Antibody side chains against an acyl-CoA thioester hydrolase

The surface covered by this antibody Fv lay on an acyl-CoA thioester hydrolase from Gammaproteobacteria. It comprised the N-terminal strand, an acidic helix with the loop that follows it, and a helical stretch near the C-terminus.

Target sequence: MKSFPLKPRFSETDAMGHINNTSIAVWFETARLEFLTDVFIDKGDGQPNWFMASQTIDYLSENLFGIEVRMDLSVIHIGNTSFKVGCKMYQNDKQTVRASAVLVHVDLATKKPTPIHDRMRAILEQELDADWL

Starting Fv: VH: QVQLVQSGAEVKKPGASVKVSCKASGYTSTGFRIHWVRQAPGQGLEWMGRINHQGIFIKYAPRLQDRVTMTRDTSTSTVYMELSSLRSEDTAVYYCARYIYINGKSRDYWGQGTTVTVSS VL: DVVMTQSPLSLPVTLGQPASISCKSSQSYSELVLKLFFNWFQQRPGQSPRRLIYEASKRDSGVPDRFSGSGSGTDFTLKISRVEAEDVGVYYCMQNIKSRLTFGQGTRLEIK

The predicted pose of the binder on its target:
């Protein structure tokens, strides 16, 4: 698990003064990209190419401007050609969002899904949280 | 090539704080995680924590998390480790270390060490 | 949580003779993960630590071929085929799983 801190911007508020749901999707993307960069930066032959196949975002409570967000990221599943990143977002230790995304390993030359081979699998496995729920 | 240069030795009294700097230079001076490791006299190596290349992902050793703070100034390629409420058992050599990827190989680089002495 | 246990802690060796240092990880990851993130370090007297072996068995640049590493399951071994005077120092196993540096207690290698 790696924690990504973020300060909400005023421009991300909705008409009711809460952070809008499209900004939360952008937060998840930003944190997910930094998480994967950090996971692979020391181990490797460069970061593999991932395409997002799907994501799920559950809005558990409102996020507020003026309060720092903590985003906790983990690998939550590793499949044959894809893996899943989970993210839990908190303000003042209260969980506000639960999100996940399916990322597909893609061979850039063929543009097709390709297996997550042993080395890449081991790198992802170290970040696996089997009890994420 | 890559060098990690740490700030000089410190003598402190119990209850004080110390802030050690670690400046990176060389071809691959940006974009890498920094670890802090300390070694008490005659003892082994103890991991204190890490900070990523952007200062975003930070993890502290549980035994130290209430007393240690790590920060990063990317504009000067410098990482700081501050340890508060010093005790005599904090007397140690403090190292910064990084791993980098060059030409298909991962490499380690260590600072020269900073001696911190805590005495009354 | 994670403990790296080295054996022996003191290793007196005659010059030109082989030396062997064992390290056991308490981690419950797969063997591939344990190997990928397993390292051996050397600390010569008065110096910073330096990595010798990464990924359990790969020698770092400039490390003599008399140093070799191997591993099976949670058990890892550093071997020096012929000890030389420059090999005096403390040897540490280390795993950097989740980018945490977990060190063994160290093995002090001395010349008899």
């Amino acid at each position: 698990m790696k924690s990504f801190p973020l300060k909400p911007r005023f421009s991300e508020t909705d008409a009711m003064g809460h952070i809008n749901n499209t900004s939360i999707a952008v937060w998840f993307e930003t944190a997910r990209l930094e998480f994967l960069t950090d996971v692979f930066i020391d181990k490797g032959d460069g970061q593999p190419n991932w395409f997002m196949a799907s994501q799920t975002i559950d809005y558990l409570s409102e996020n507020l401007f003026g309060i720092e967000v903590r985003m906790d990221l983990s690998v939550i599943h590793i499949g044959n050609t894809s893996f899943k990143v989970g993210c839990k977002m908190y303000q003042n230790d209260k969980q506000t969002v639960r999100a996940s995304a399916v990322l597909v390993h893609v061979d850039l030359a063929t543009k097709k899904p390709t297996p997550i081979h042993d080395r890449m699998r081991a790198i992802l496995e170290q970040e696996l949280d089997a009890d994420w729920l | 090539q890559v060098q990690l240069v740490q700030s000089g030795a410190e003598v402190k009294k119990p209850g004080a704080s110390v802030k050690v700097s670690c400046k990176a230079s060389g071809y691959t001076s940006t974009g890498f995680r920094i670890h802090w490791v300390r070694q008490a006299p005659g003892q082994g190596l103890e991991w204190m924590g890490r900070i990523n290349h952007q200062g975003i992902f930070i993890k502290y050793a549980p035994r130290l998390q209430d007393r240690v703070t790590m920060t990063r100034d990317t504009s000067t390629s410098t990482v700081y480790m501050e340890l508060s409420s010093l005790r005599s058992e904090d007397t140690a050599v403090y190292y910064c270390a990084r791993y980098i990827y060059i030409n298909g190989k991962s490499r380690d680089y260590w600072g020269q060490g900073t001696t911190v002495t805590v005495s009354s | 949580d994670v403990v790296m246990t080295q054996s022996p802690l003191s290793l007196p060796v005659t010059l030109g003779q082989p030396a062997s240092i064992s390290c056991k990880s308490s981690q419950s990851y797969s063997e591939l993960v344990l190997k990928l993130f397993f390292n051996w370090f050397q600390q010569r007297p008065g110096q910073s630590p330096r990595r010798l072996i990464y990924e359990a068995s790969k020698r770092d640049s400039g490390v003599p071929d008399r140093f070799s590493g191997s591993g099976s399951g949670t058990d890892f071994t550093l071997k020096i085929s012929r000890v030389e005077a420059e090999d005096v120092g403390v040897y540490y196993c280390m795993q950097n799983i989740k980018s945490r540096l977990t060190f063994g207690q160290g093995t002090r290698l001395e010349i008899k």

All structures and binding effects here were inferred by computation, not observed. Binder residues are marked HC (heavy chain) or LC (light chain) and numbered sequentially along each chain; unmarked residues belong to the target. Each variant was built on and compared with the current lead, initially the starting Fv.

Under HC G31M + HC F57K, predicted binding was worse. HC F57 had rested against K2, S3, F4, E34, F35 and D38, whereas the lysine offered only a hydrogen bond to the S3 backbone. HC M31 added packing on I41, but losing the ring's broad contact probably outweighed that.

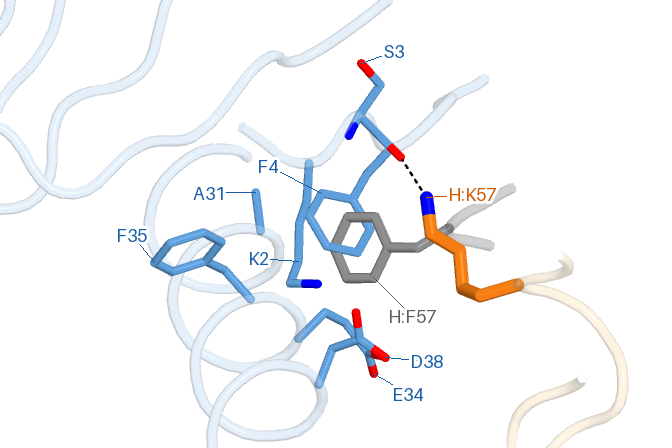
HC F57K beside K2, S3, F4, E34, F35 and D38, with the old side chain gray, the new one orange and target residues blue. Dashes in these pictures mark polar contacts in a single prediction; the text follows the consensus of the predictions, so the two can differ.

With HC G104N in place, the binder roughly matched the current lead in predicted affinity. Neither glycine nor asparagine held a steady contact with the target, and the swap was not kept.

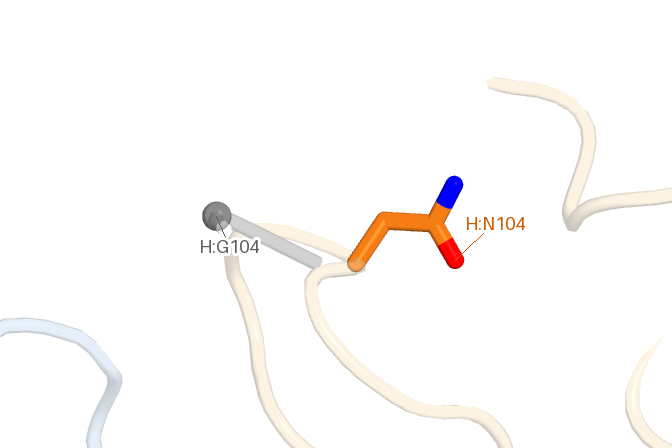
HC G104N, with the old binder laid onto the new pose and no target residue close enough to draw.

Per the model, HC residues unchanged, LC E55Q + LC I97S probably lowered affinity sharply. LC E55 had formed a salt bridge with R119, which neutral glutamine cannot do, while LC I97 had only grazed Q126. The lost charge was the likelier cause, but the variant could not be placed reliably on the target and neither swap was tried alone.

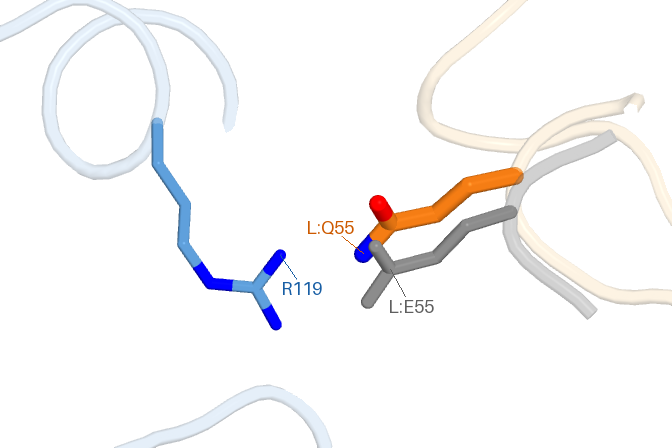
LC E55Q near R119, with the variant laid onto the earlier design's pose.

For the binder carrying LC V33P, the modelled association was strongly disfavored relative to the current lead. The valine had packed against A122 and E125. Proline restricts the backbone and may have distorted the loop, though no dependable pose emerged to confirm this.

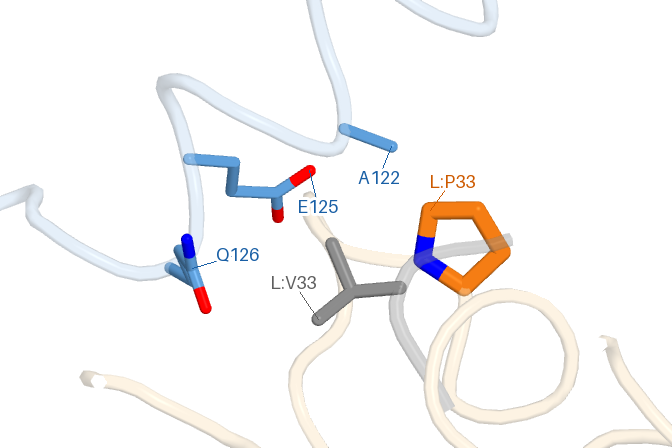
LC V33P near A122, E125 and Q126, with the variant laid onto the earlier design's pose.

Engineered into the current lead, HC I102E preserved predicted binding. Neither side chain engaged the target steadily, so the added charge had no evident partner. The starting Fv remained the lead.

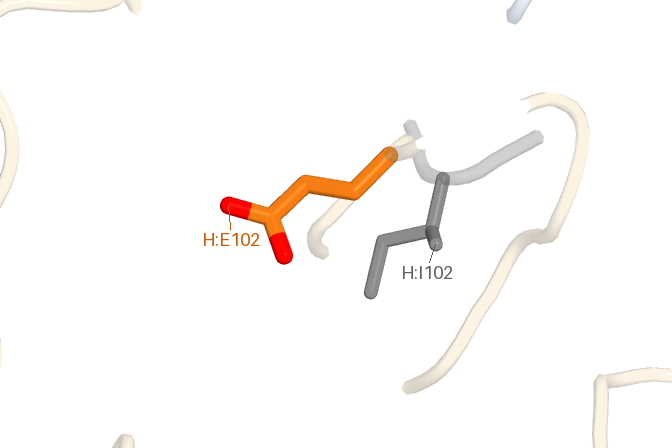
HC I102E, with no target residue close enough to draw.

Under HC Y99N + LC N96D, computed binding was better, and both swaps were carried forward. LC N96 had merely brushed K43 and Q126, but the aspartate formed a salt bridge with K43. HC position 99 stayed at the fringe of D42. Elsewhere, HC R50 gained a salt bridge with D38 as HC R33 lost one with D42. Pairing with K43 was a plausible source of the gain, although it was not isolated.

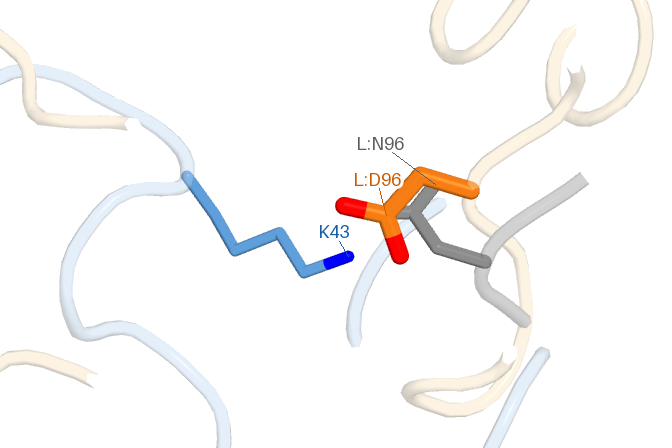
LC N96D beside K43.

With LC V33W in place, the binder was predicted to underperform the current lead. Valine had touched both A122 and E125, whereas tryptophan kept only A122, and heavy-chain contacts shifted too. The large ring probably fitted poorly where a compact side chain had sat against the helix.

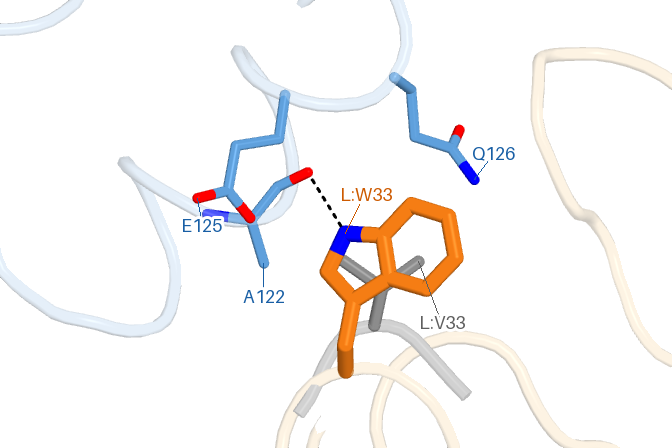
LC V33W beside A122, E125 and Q126.

Per the model, LC F37Y + LC D96G probably cut affinity by a large margin. Glycine removed the salt bridge with K43, and tyrosine kept the phenylalanine's contact with Q126 but not with A122. The result fitted a role for the acid, though the added hydroxyl or glycine's flexibility could also have mattered.

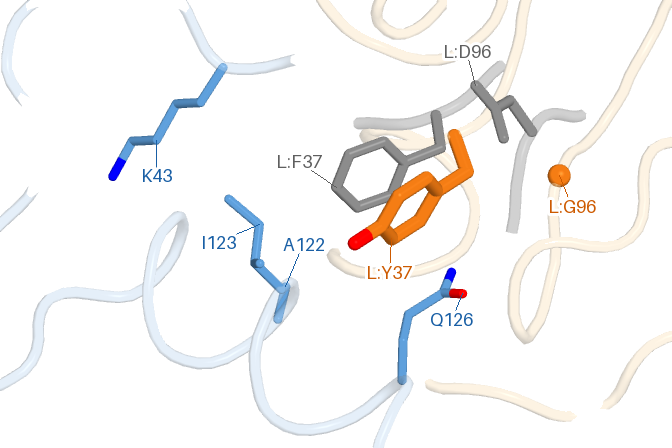
LC F37Y + LC D96G among K43, A122, I123 and Q126.

For the binder carrying HC Q54S, the predicted association was favored, and this variant became the current lead. Glutamine had by now only skimmed E34, while serine hydrogen-bonded to it. HC N52 also gained a hydrogen bond to E34, and HC R33 recovered its salt bridge with D42 as HC R50 lost its own with D38. The shorter, less flexible side chain probably presented its donor to the carboxylate more steadily.

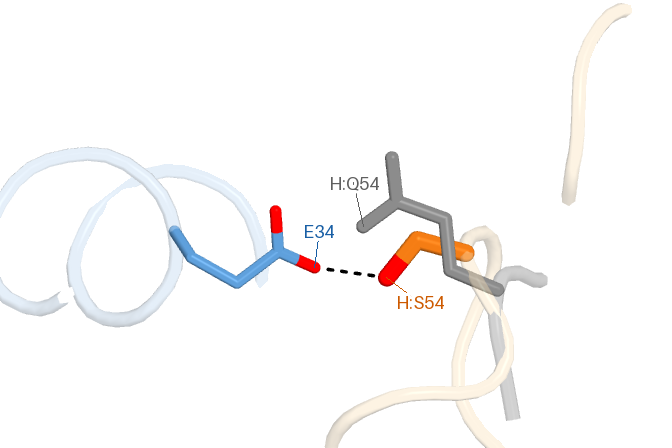
HC Q54S beside E34.

Built into the new lead, HC N99L left modelled binding about the same and was not kept. Asparagine had made glancing contact with D42 and K43, and leucine did so with D42 alone. Polarity seemed to matter little at so marginal a position.

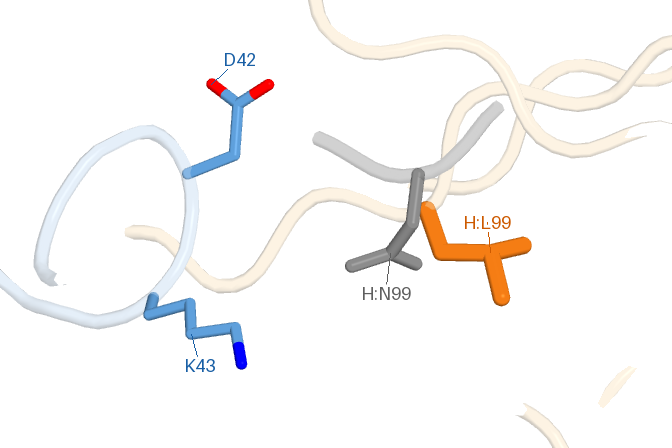
HC N99L near D42 and K43.

Under LC S30T, predicted binding was essentially unaffected. Both side chains carry a hydroxyl and both hydrogen-bonded to E125, so the extra methyl apparently added nothing. Serine stayed.

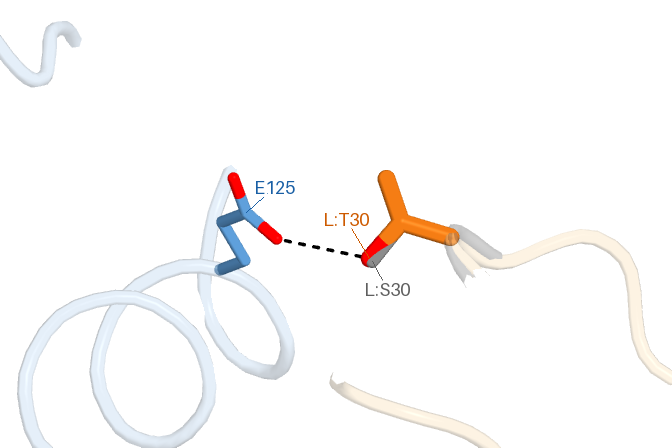
LC S30T beside E125.

With LC F37L + LC K98H in place, the binder fell far below the current lead in computed affinity. The phenylalanine had spanned K43 and Q126, but leucine reached only Q126. Histidine retained the lysine's contacts with Q126 and added a hydrogen bond to its backbone. Suspicion therefore fell on the lost phenyl ring, although the pair did not separate the two effects.

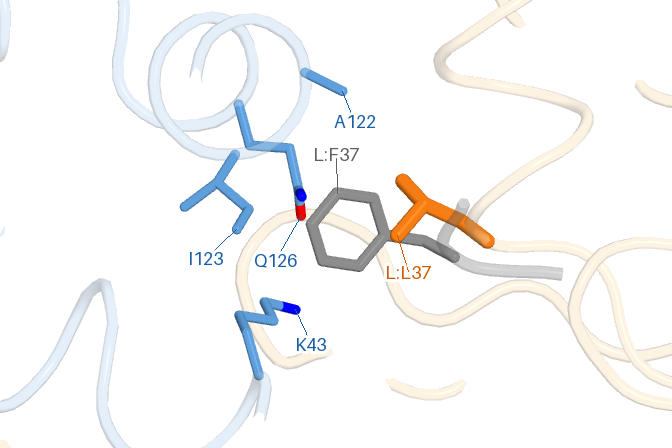
LC F37L among K43, A122, I123 and Q126.

Per the model, LC Y29A probably did not alter affinity. Tyrosine had leaned on Q126, and alanine made no lasting contact. That packing was either dispensable or offset by new contacts from HC I102 to K43 and HC K105 to G44. The lead was unchanged.

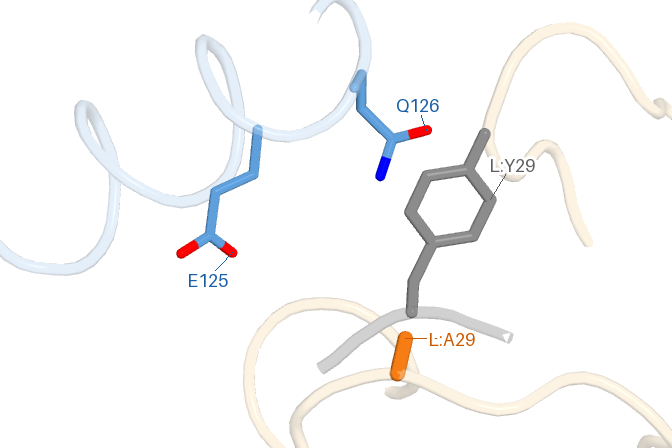
LC Y29A near E125 and Q126.

For the binder carrying HC R33T + LC Y29H, the expected association was on par with the current lead, and neither swap was kept. The arginine had formed salt bridges with D38 and D42 but sat near the like charge of K2. Threonine hydrogen-bonded to D42 while HC R50 took over the pairing with D38, which may have balanced the loss. Histidine, like alanine before it, gave up the contact with Q126.

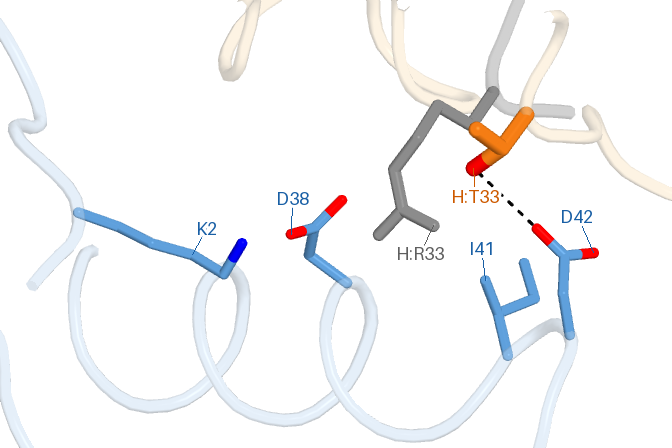
HC R33T among K2, D38, I41 and D42.

Engineered into the current lead, HC N52S + HC N99F tightened predicted binding, and both swaps were kept. The local contacts did not explain this: serine lost the asparagine's hydrogen bond to E34 and most of its packing on D38, and phenylalanine hardly reached D42. The benefit may have been indirect, since salt bridges formed from HC R50 to D38 and from HC R98 to D42, although HC R33 let go of D42.

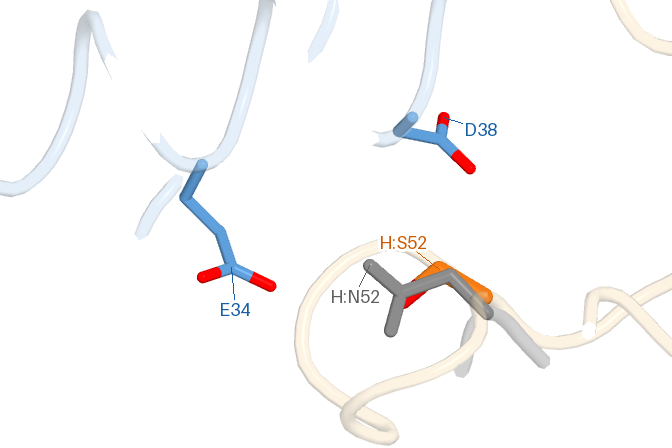
HC N52S near E34 and D38.

Under HC I102E, now tried on this lead, computed binding was again about the same. This time the isoleucine had packed against D42 and G44, and glutamate only brushed D45. That packing apparently contributed little, and the swap was not kept.

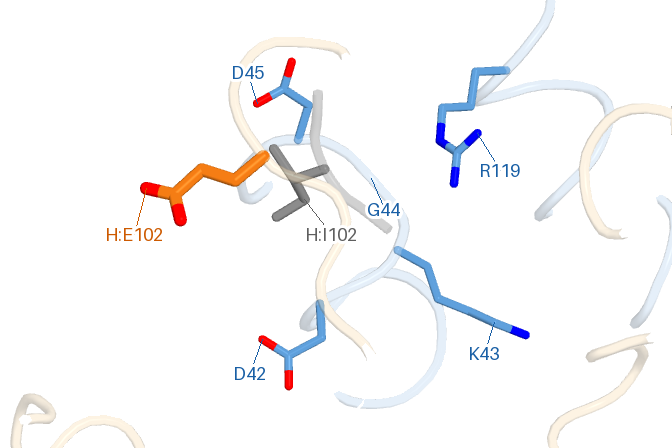
HC I102E near D42, K43, G44, D45 and R119.

The best design overall carried HC N52S + HC Q54S + HC Y99F + LC N96D relative to the start, and was predicted to bind far better, with a confidently modelled interface.

Final Fv: VH: QVQLVQSGAEVKKPGASVKVSCKASGYTSTGFRIHWVRQAPGQGLEWMGRISHSGIFIKYAPRLQDRVTMTRDTSTSTVYMELSSLRSEDTAVYYCARFIYINGKSRDYWGQGTTVTVSS VL: DVVMTQSPLSLPVTLGQPASISCKSSQSYSELVLKLFFNWFQQRPGQSPRRLIYEASKRDSGVPDRFSGSGSGTDFTLKISRVEAEDVGVYYCMQDIKSRLTFGQGTRLEIK

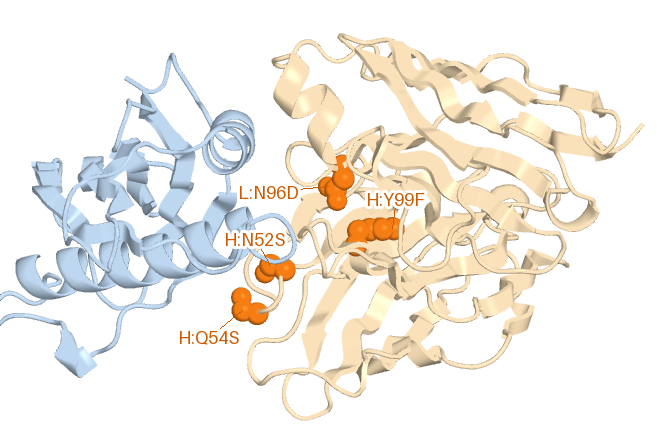
The whole final complex, with the target pale blue, the binder pale orange and side chains that differ from the start as orange spheres.

On the heavy chain, the predictions favored an aromatic ring at HC 57, lying across the N-terminal strand and acidic helix, and a short hydrogen-bond donor at HC 54 for E34. Arginines met D38 and D42, though HC R33 appeared replaceable. Serine at HC 52 and phenylalanine at HC 99 were favored as a pair.

On the light chain, they favored acids at LC 96 and LC 55 facing K43 and R119, a compact hydrophobic residue at LC 33 against A122, and phenylalanine at LC 37 between K43 and Q126. Either small hydroxyl residue served at LC 30.

The swaps to avoid were proline or tryptophan at LC 33 and, on the less certain evidence of paired swaps, neutralizing either light-chain acid or replacing the phenylalanine at HC 57 or LC 37. Those tried at LC 29, HC 102 and HC 104 made little predicted difference.